# Side chains at the interface between a nanobody and an EthD domain protein

The starting design is a 122-residue nanobody that rests all three CDR loops against an EthD domain-containing protein from Eurotiomycetes. All structures and binding effects here are computed, not measured.

Target sequence: MASTKIVTVVAYPSTTKDGQPARFDMDYYLKTHMGELIERDWRPFGMRKWTVESFPSELSLTGQTPPYIAAATIEWDNIDDFKNALTKGSEASAKDVANYTNVTPEIIIGKVTGSSAA

Starting nanobody: EVQLVESGGRLVRTGGSLRLSCAASGHLPYINMFGWFRQAPGKEREVVAAIDTIRGNTWHADSVKGRFTISRDNAKNTVYLQMNSLKPEDTAVYYCAAAFVSSLLESDYAYWGQGTQVTVSS

A model of the two together, with the target as the first chain:
Amino acid sequence: MASTKIVTVVAYPSTTKDGQPARFDMDYYLKTHMGELIERDWRPFGMRKWTVESFPSELSLTGQTPPYIAAATIEWDNIDDFKNALTKGSEASAKDVANYTNVTPEIIIGKVTGSSAA
Amino acid sequence: EVQLVESGGRLVRTGGSLRLSCAASGHLPYINMFGWFRQAPGKEREVVAAIDTIRGNTWHADSVKGRFTISRDNAKNTVYLQMNSLKPEDTAVYYCAAAFVSSLLESDYAYWGQGTQVTVSS
């Protein structure tokens, strides 16, 4: 009977459109973009837990550069909360993207369809 | 907010060419997809072409493939639809739209222009 939670993945490609390596300032992203702007501007619209992942090349199982350099995974109770945050709460955060990266984030929306206790 | 302003729609003869433009402004870093949609009289609105902002990959509907080309000028934040070999069945209102995700589904597009009329006469 519990409502299906929504996950959004904001993923940053490892390469720019014209083939240059991505730059990504993780310390700025965690402290300022996520920790200040997104917390201030998205939390009121219903943002739940977020995690940020990095994808360093030394963890690649194939030896190839991963297709993404970083991602934020964000939980929501429903899709409308996310859409409201994005359309109504993103003026500052949209302007801030250039301060930490030279790539455009890709946004992927999913449903949580399973999990484990451990 | 994202604002989209279309231009270039007009009356042309069968076999003619036309280029539509869509000027985009506002909070563009979160936009992952631009699309051109059209709605002919008595028909549902349909996607005719789309371009992603990440890698510039394009998609074209089978009904326009080889005749229409979507493109984007990143420096001007402008999306184009080059329309060649126009047919009467291309007569429609053409809309520029933008989405936060890569999708061909109309419901995933959050921002829409006002539309521009293209009329193709015999």
């Amino acid at each position: 009977m519990a409502s299906t939670k929504i996950v959004t993945v904001v993923a940053y490609p490892s390469t720019t459109k014209d083939g240059q390596p991505a730059r990504f300032d993780m310390d700025y992203y965690l402290k300022t973009h996520m920790g200040e702007l997104i917390e201030r501007d998205w939390r009121p619209f219903g943002m739940r837990k977020w995690t940020v992942e990095s994808f360093p090349s030394e963890l690649s199982l194939t030896g190839q550069t991963p297709p993404y350099i970083a991602a934020a995974t964000i939980e929501w109770d429903n899709i409308d909360d996310f859409k409201n945050a994005l359309t109504k709460g993103s003026e500052a955060s949209a302007k801030d993207v250039a301060n930490y990266t030279n790539v455009t984030p890709e946004i992927i929306i999913g449903k949580v369809t399973g999990s484990s206790a451990a | 907010e994202v604002q989209l302003v279309e231009s270039g729609g007009r009356l042309v003869r069968t076999g003619g060419s036309l280029r539509l433009s869509c000027a985009a402004s506002g909070h563009l870093p979160y936009i992952n997809m631009f699309g051109w949609f059209r709605q002919a009289p008595g028909k549902e609105r349909e996607v005719v072409a789309a371009i992603d902002t990440i890698r510039g990959n394009t998609w074209h509907a089978d009904s326009v493939k080889g005749r229409f080309t979507i493109s984007r000028d990143n420096a001007k934040n402008t999306v184009y639809l080059q329309m060649n070999s126009l047919k009467p069945e291309d007569t429609a209102v053409y809309y520029c739209a933008a989405a936060f995700v890569s999708s061909l589904l109309e419901s995933d597009y959050a921002y829409w222009g006002q539309g521009t009329q293209v009329t193709v006469s015999s």

Numbering is sequential along each chain, with no antibody scheme. In CDR1, H27 lies against target E91, and P29 against target A94 and V97. Binder Y30 contacts target L86, S90, A94 and P105 and hydrogen-bonds to S93, while binder N32 hydrogen-bonds to the target backbone at P105 and I107.

In CDR2, I54 meets target T104 and E106, and R55 forms a salt bridge with that glutamate. Target K17 hydrogen-bonds to framework N74 and lies near the like charge of framework R72. In CDR3, F100 covers target L86 and T87, and V101 touches target I107 and I109.

Each variant is ranked against its parent sequence, the best design up to that point.

## N32F and T53I

Problem: Is the binder predicted to bind better or worse after N32F and T53I?

Solution: Far worse. In the parent, N32 hydrogen-bonds to the target backbone and T53 grazes target K17. Phenylalanine's side chain cannot make those bonds, a plausible cause, but the variant has no reliable modelled placement and the mutations are not separated.

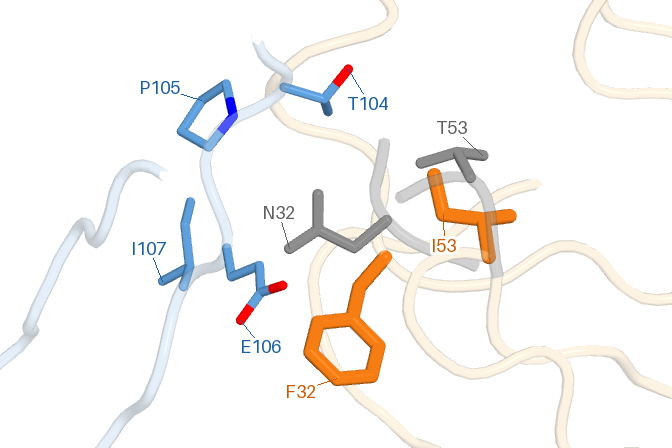
N32F and T53I near target T104 to I107, with old side chains in gray, new ones in orange and target residues in blue. Each close-up shows one of several predicted models, with close polar atoms joined by dashes; the text follows the consensus of the predictions, so the two can differ.

## N32P and T53G

Problem: Would N32P with T53G be a step backward for this binder?

Solution: Yes, predicted binding worsens. Proline lacks the amide that binder N32 offers the target backbone, and glycine may loosen CDR2. Either could contribute, though how this variant sits is uncertain.

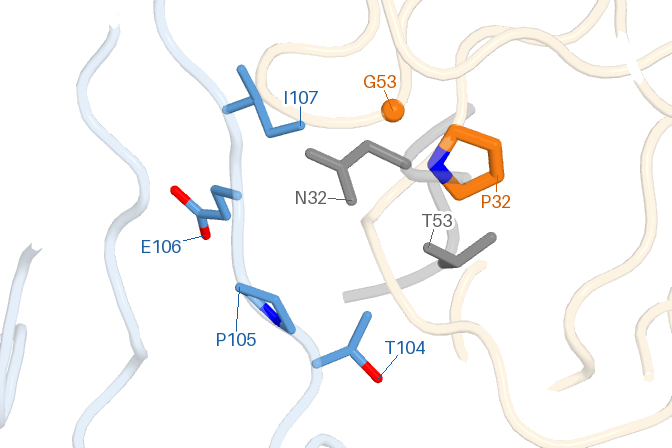
N32P and T53G beside target T104, P105, E106 and I107.

## N32M

Problem: Does N32M give better predicted affinity than the parent sequence has?

Solution: No, predicted affinity is poorer. This variant isolates binder position 32. No dependable pose emerges, but the result suggests that a flexible, nonpolar side chain cannot replace asparagine's hydrogen bonds to target P105 and I107.

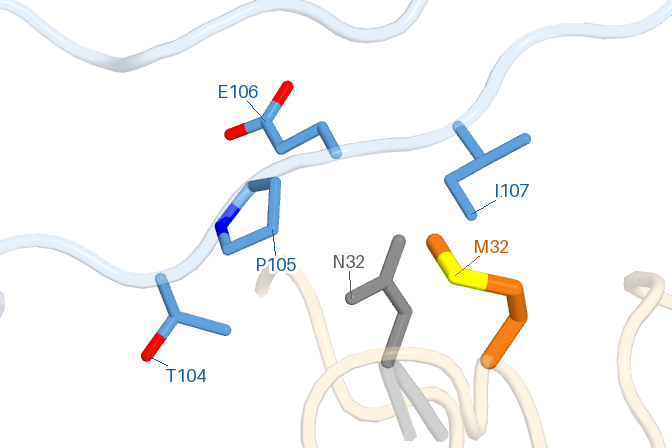
N32M with the target stretch from T104 to I107.

## P29A and G56F

Problem: Evaluate the effect of P29A with G56F on modelled affinity.

Solution: Modelled affinity increases greatly, and both mutations are carried forward. Binder A29 keeps proline's contacts with the target helix at A94 and V97. Binder F56 lies against target K17, where glycine has no lasting contact, and binder Y30 now reaches target W42. Alanine may let CDR1 settle differently, and the new ring may cover lysine's hydrocarbon stem, but neither mutation can be credited alone.

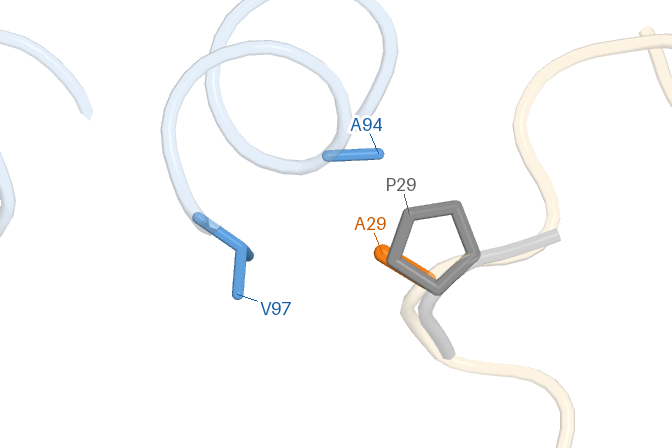
P29A next to target A94 and V97.

## Y30I

Problem: Explain whether the Y30I variant is expected to gain or lose affinity relative to its parent.

Solution: It is expected to lose a great deal. Binder Y30 nestles among target W42, L86, S90, S93, A94, P105 and I107 and hydrogen-bonds to S93. Isoleucine is shorter, branched and without a hydroxyl, so it probably fills this pocket poorly, although its placement is unresolved.

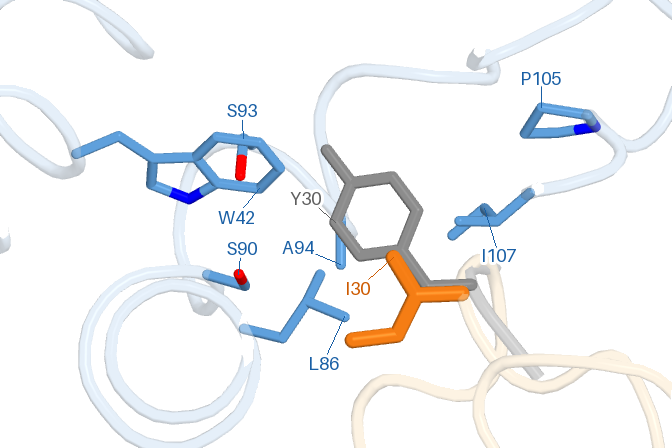
Y30I among target W42, L86, S90, S93, A94, P105 and I107.

## F100I

Problem: F100I is predicted to impair recognition of the target. True?

Solution: True, predicted recognition is severely impaired. The parent's F100 rests on target L86 and T87. A broad ring may cover this helical surface better than isoleucine can, but the variant gives no trustworthy pose to confirm it.

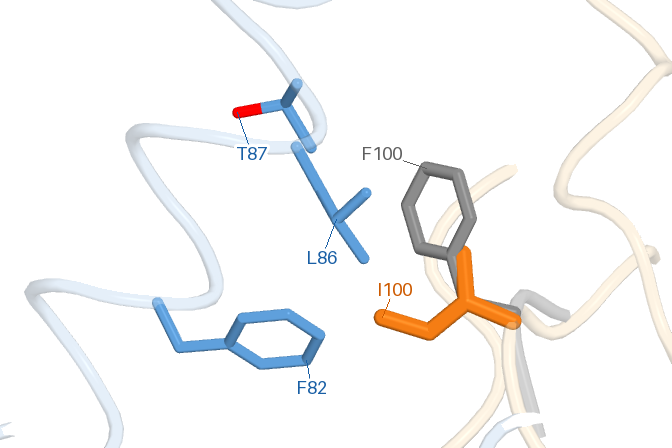
F100I near target F82, L86 and T87.

## F56D

Problem: Should the binder be expected to bind better or worse after F56D?

Solution: Better, by prediction, and D56 joins A29 in the parent sequence. The ring's contact with target K17 gives way to a salt bridge. Aspartate complements the lysine's charge, which may be especially useful with the binder's positive R72 nearby.

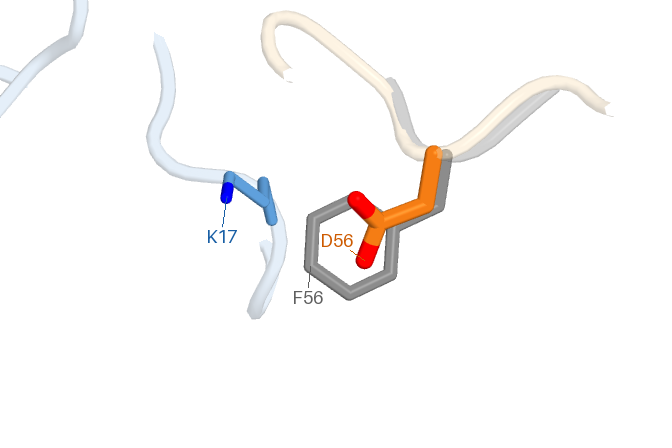
F56D alongside target K17.

## A29W and N32Y

Problem: Would A29W together with N32Y set this binder back?

Solution: Yes, computed binding worsens sharply. Tryptophan may crowd target A94 and V97, where alanine fits, while tyrosine removes the amide that bonds to the target backbone. With no reliable pose and both mutations present, their shares of the loss are unknown.

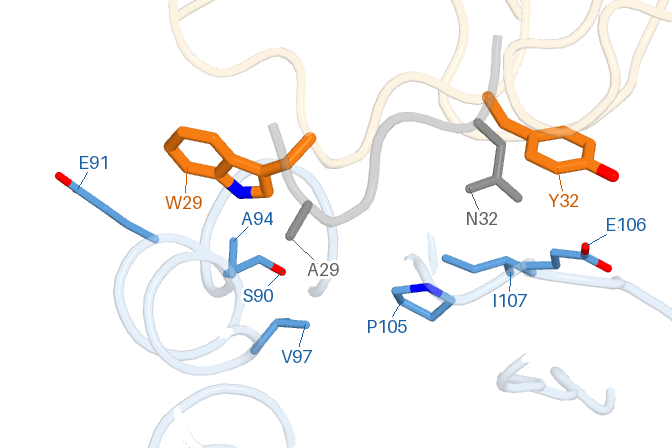
A29W and N32Y with target residues including A94, V97, P105 and I107.

## N32R

Problem: Does N32R improve on the parent's computed affinity?

Solution: No, computed affinity is far poorer. Arginine can donate hydrogen bonds, but it may be too long to meet the backbone of target P105 and I107 as asparagine does. Its placement is uncertain, yet every replacement so far is consistent with a need for a short amide.

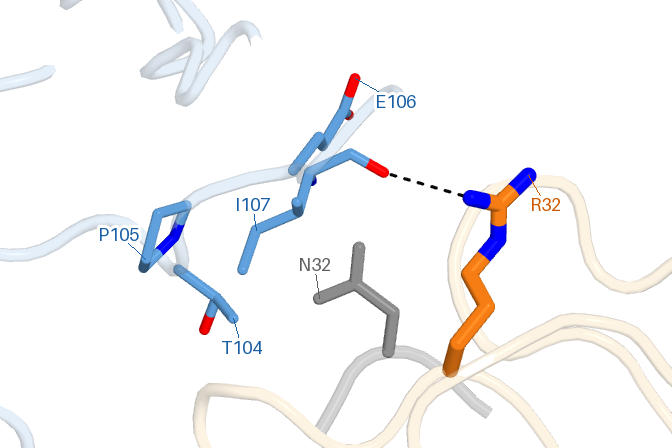
N32R beside target residues T104 through I107.

## F100I with D56 present

Problem: Evaluate the effect of F100I on predicted affinity now that the parent carries D56.

Solution: Predicted affinity again decreases steeply. This time a pose is available, in which binder I100 keeps phenylalanine's contact with target L86 but loses T87. That supports the idea that the smaller side chain covers too little of the helix.

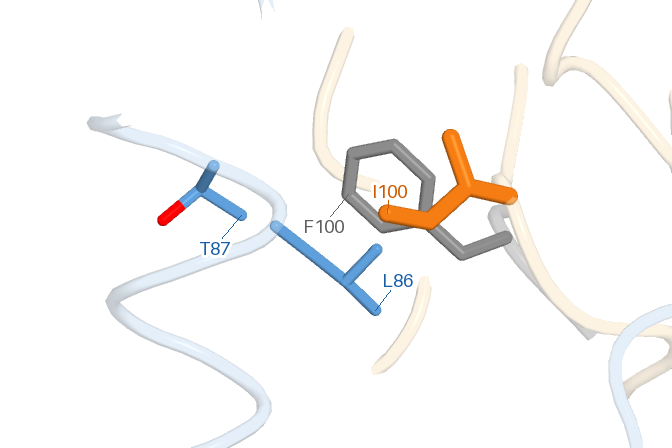
F100I with target L86 and T87.

## I54N

Problem: Explain whether the I54N variant gains or loses modelled affinity compared with the parent sequence.

Solution: It loses modelled affinity by a wide margin. Binder N54 still touches target T104 and E106, as isoleucine does, but binder N32 loses its hydrogen bond to the backbone of target I107. Isoleucine's nonpolar bulk may help seat the neighbouring loop, so a mutation can matter beyond its own contacts.

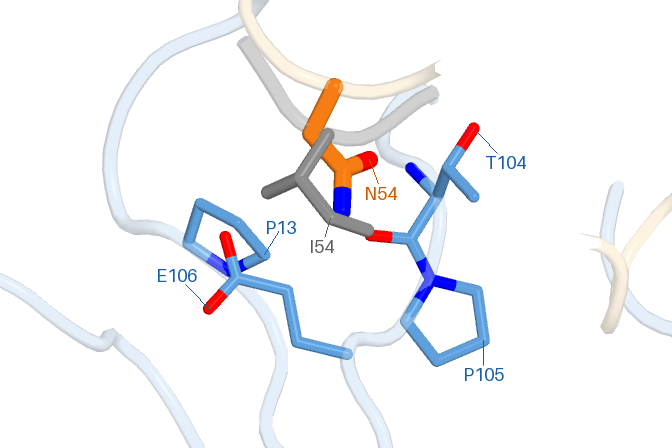
I54N near target P13, T104, P105 and E106.

## R55Y

Problem: R55Y is expected to impair recognition of the target. True?

Solution: Not true; predicted recognition stays about level, and the parent retains R55. The salt bridge to target E106 disappears, and binder Y55 only brushes target P13, T15 and K17. These contacts do not readily explain why the exchange costs so little.

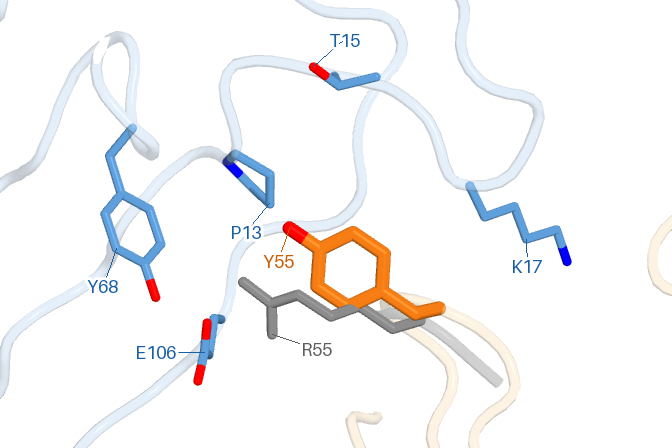
R55Y among target P13, T15, K17, Y68 and E106.

## Y30M

Problem: Would predicted binding be better or worse after Y30M?

Solution: Much worse, according to the prediction. In the current parent, Y30 fills its pocket and hydrogen-bonds to target H33 and S93. Methionine keeps only the contacts with target P105 and I107, giving up those with the helices. As with Y30I, the missing ring and hydroxyl are the likely cause.

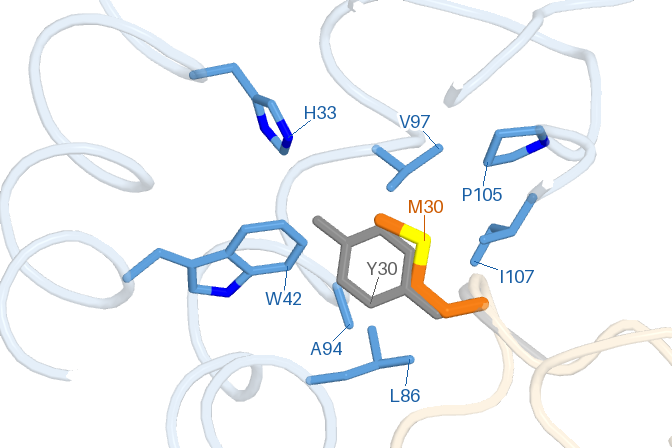
Y30M with target residues including H33, W42, L86, P105 and I107.

## F100R

Problem: Is F100R a step backward for this binder?

Solution: Yes, expected binding worsens greatly. The variant cannot be placed with confidence. A charged, flexible side chain is presumably a poor substitute for the ring on target L86 and T87, particularly against the nonpolar leucine.

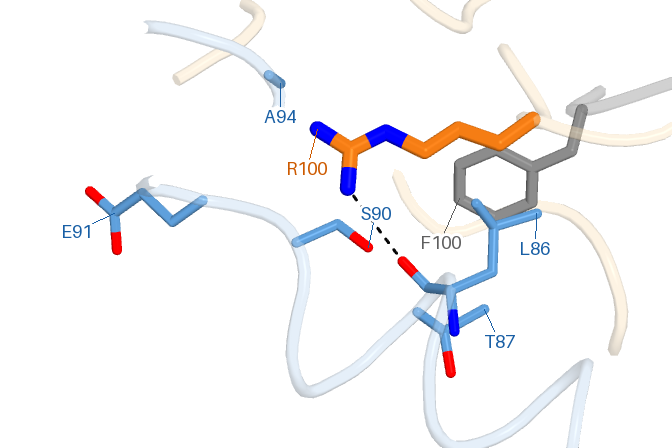
F100R beside target L86, T87, S90, E91 and A94.

## R55G

Problem: Does R55G give higher modelled affinity than the parent sequence has?

Solution: No, modelled affinity is far lower. Glycine gives up the salt bridge with target E106 and scarcely reaches target K17. Since tyrosine loses the same bridge without a clear penalty, charge alone is an unlikely explanation. The position may need a substantial side chain, or glycine may make CDR2 too mobile.

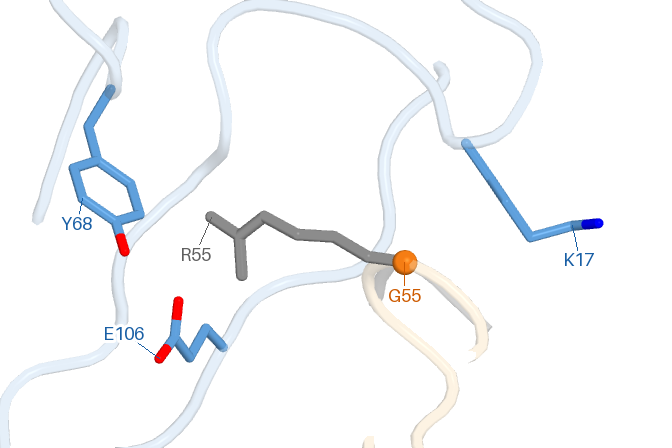
R55G near target K17, Y68 and E106.

## T53N

Problem: Evaluate the effect of T53N on computed affinity for the target.

Solution: Computed affinity increases, and the mutation is kept. In the parent, T53 makes a backbone hydrogen bond to target K17. Binder N53 preserves it, adds one to target T104, and also bonds to K17 through its side chain. The amide seems well suited to these polar target loops.

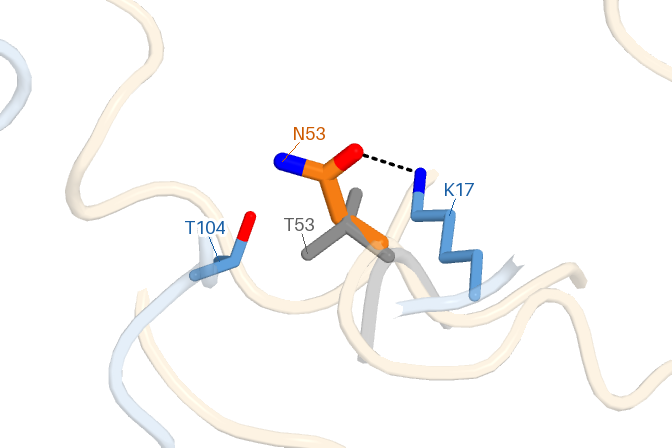
T53N with target K17 and T104.

## What this target wants from a binder

The best design carries P29A, T53N and G56D, the last by way of phenylalanine. It ranks far above the start, and its interface is predicted with confidence.

Final nanobody: EVQLVESGGRLVRTGGSLRLSCAASGHLAYINMFGWFRQAPGKEREVVAAIDNIRDNTWHADSVKGRFTISRDNAKNTVYLQMNSLKPEDTAVYYCAAAFVSSLLESDYAYWGQGTQVTVSS

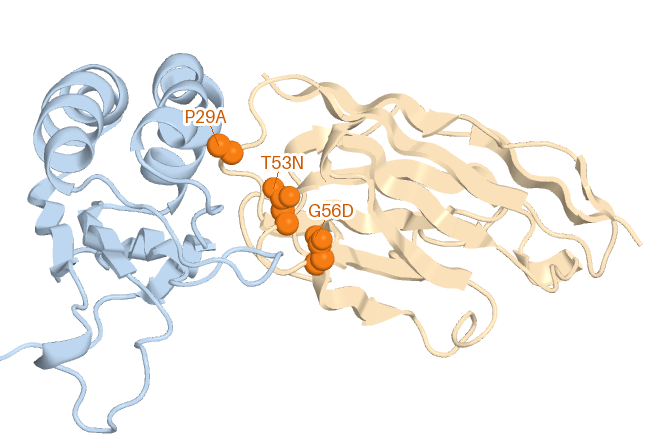
The whole final complex, with the target in pale blue, the binder in pale orange and side chains that differ from the start as orange spheres.

The predictions favor aromatic residues against the target's helices: binder Y30 in the pocket by target H33, W42 and S93, and binder F100 across target L86 and T87. They also favor the short amide of binder N32 against the target backbone, with nonpolar I54 nearby in CDR2. Alanine suffices at binder position 29.

Around target K17, they favor polar partners, with asparagine at binder position 53 and aspartate at 56. Binder position 55 accepts arginine or tyrosine. The changes to avoid, on these predictions, are removing the rings at binder positions 30 and 100, replacing N32, exchanging I54 for polar asparagine, and reducing position 55 to glycine.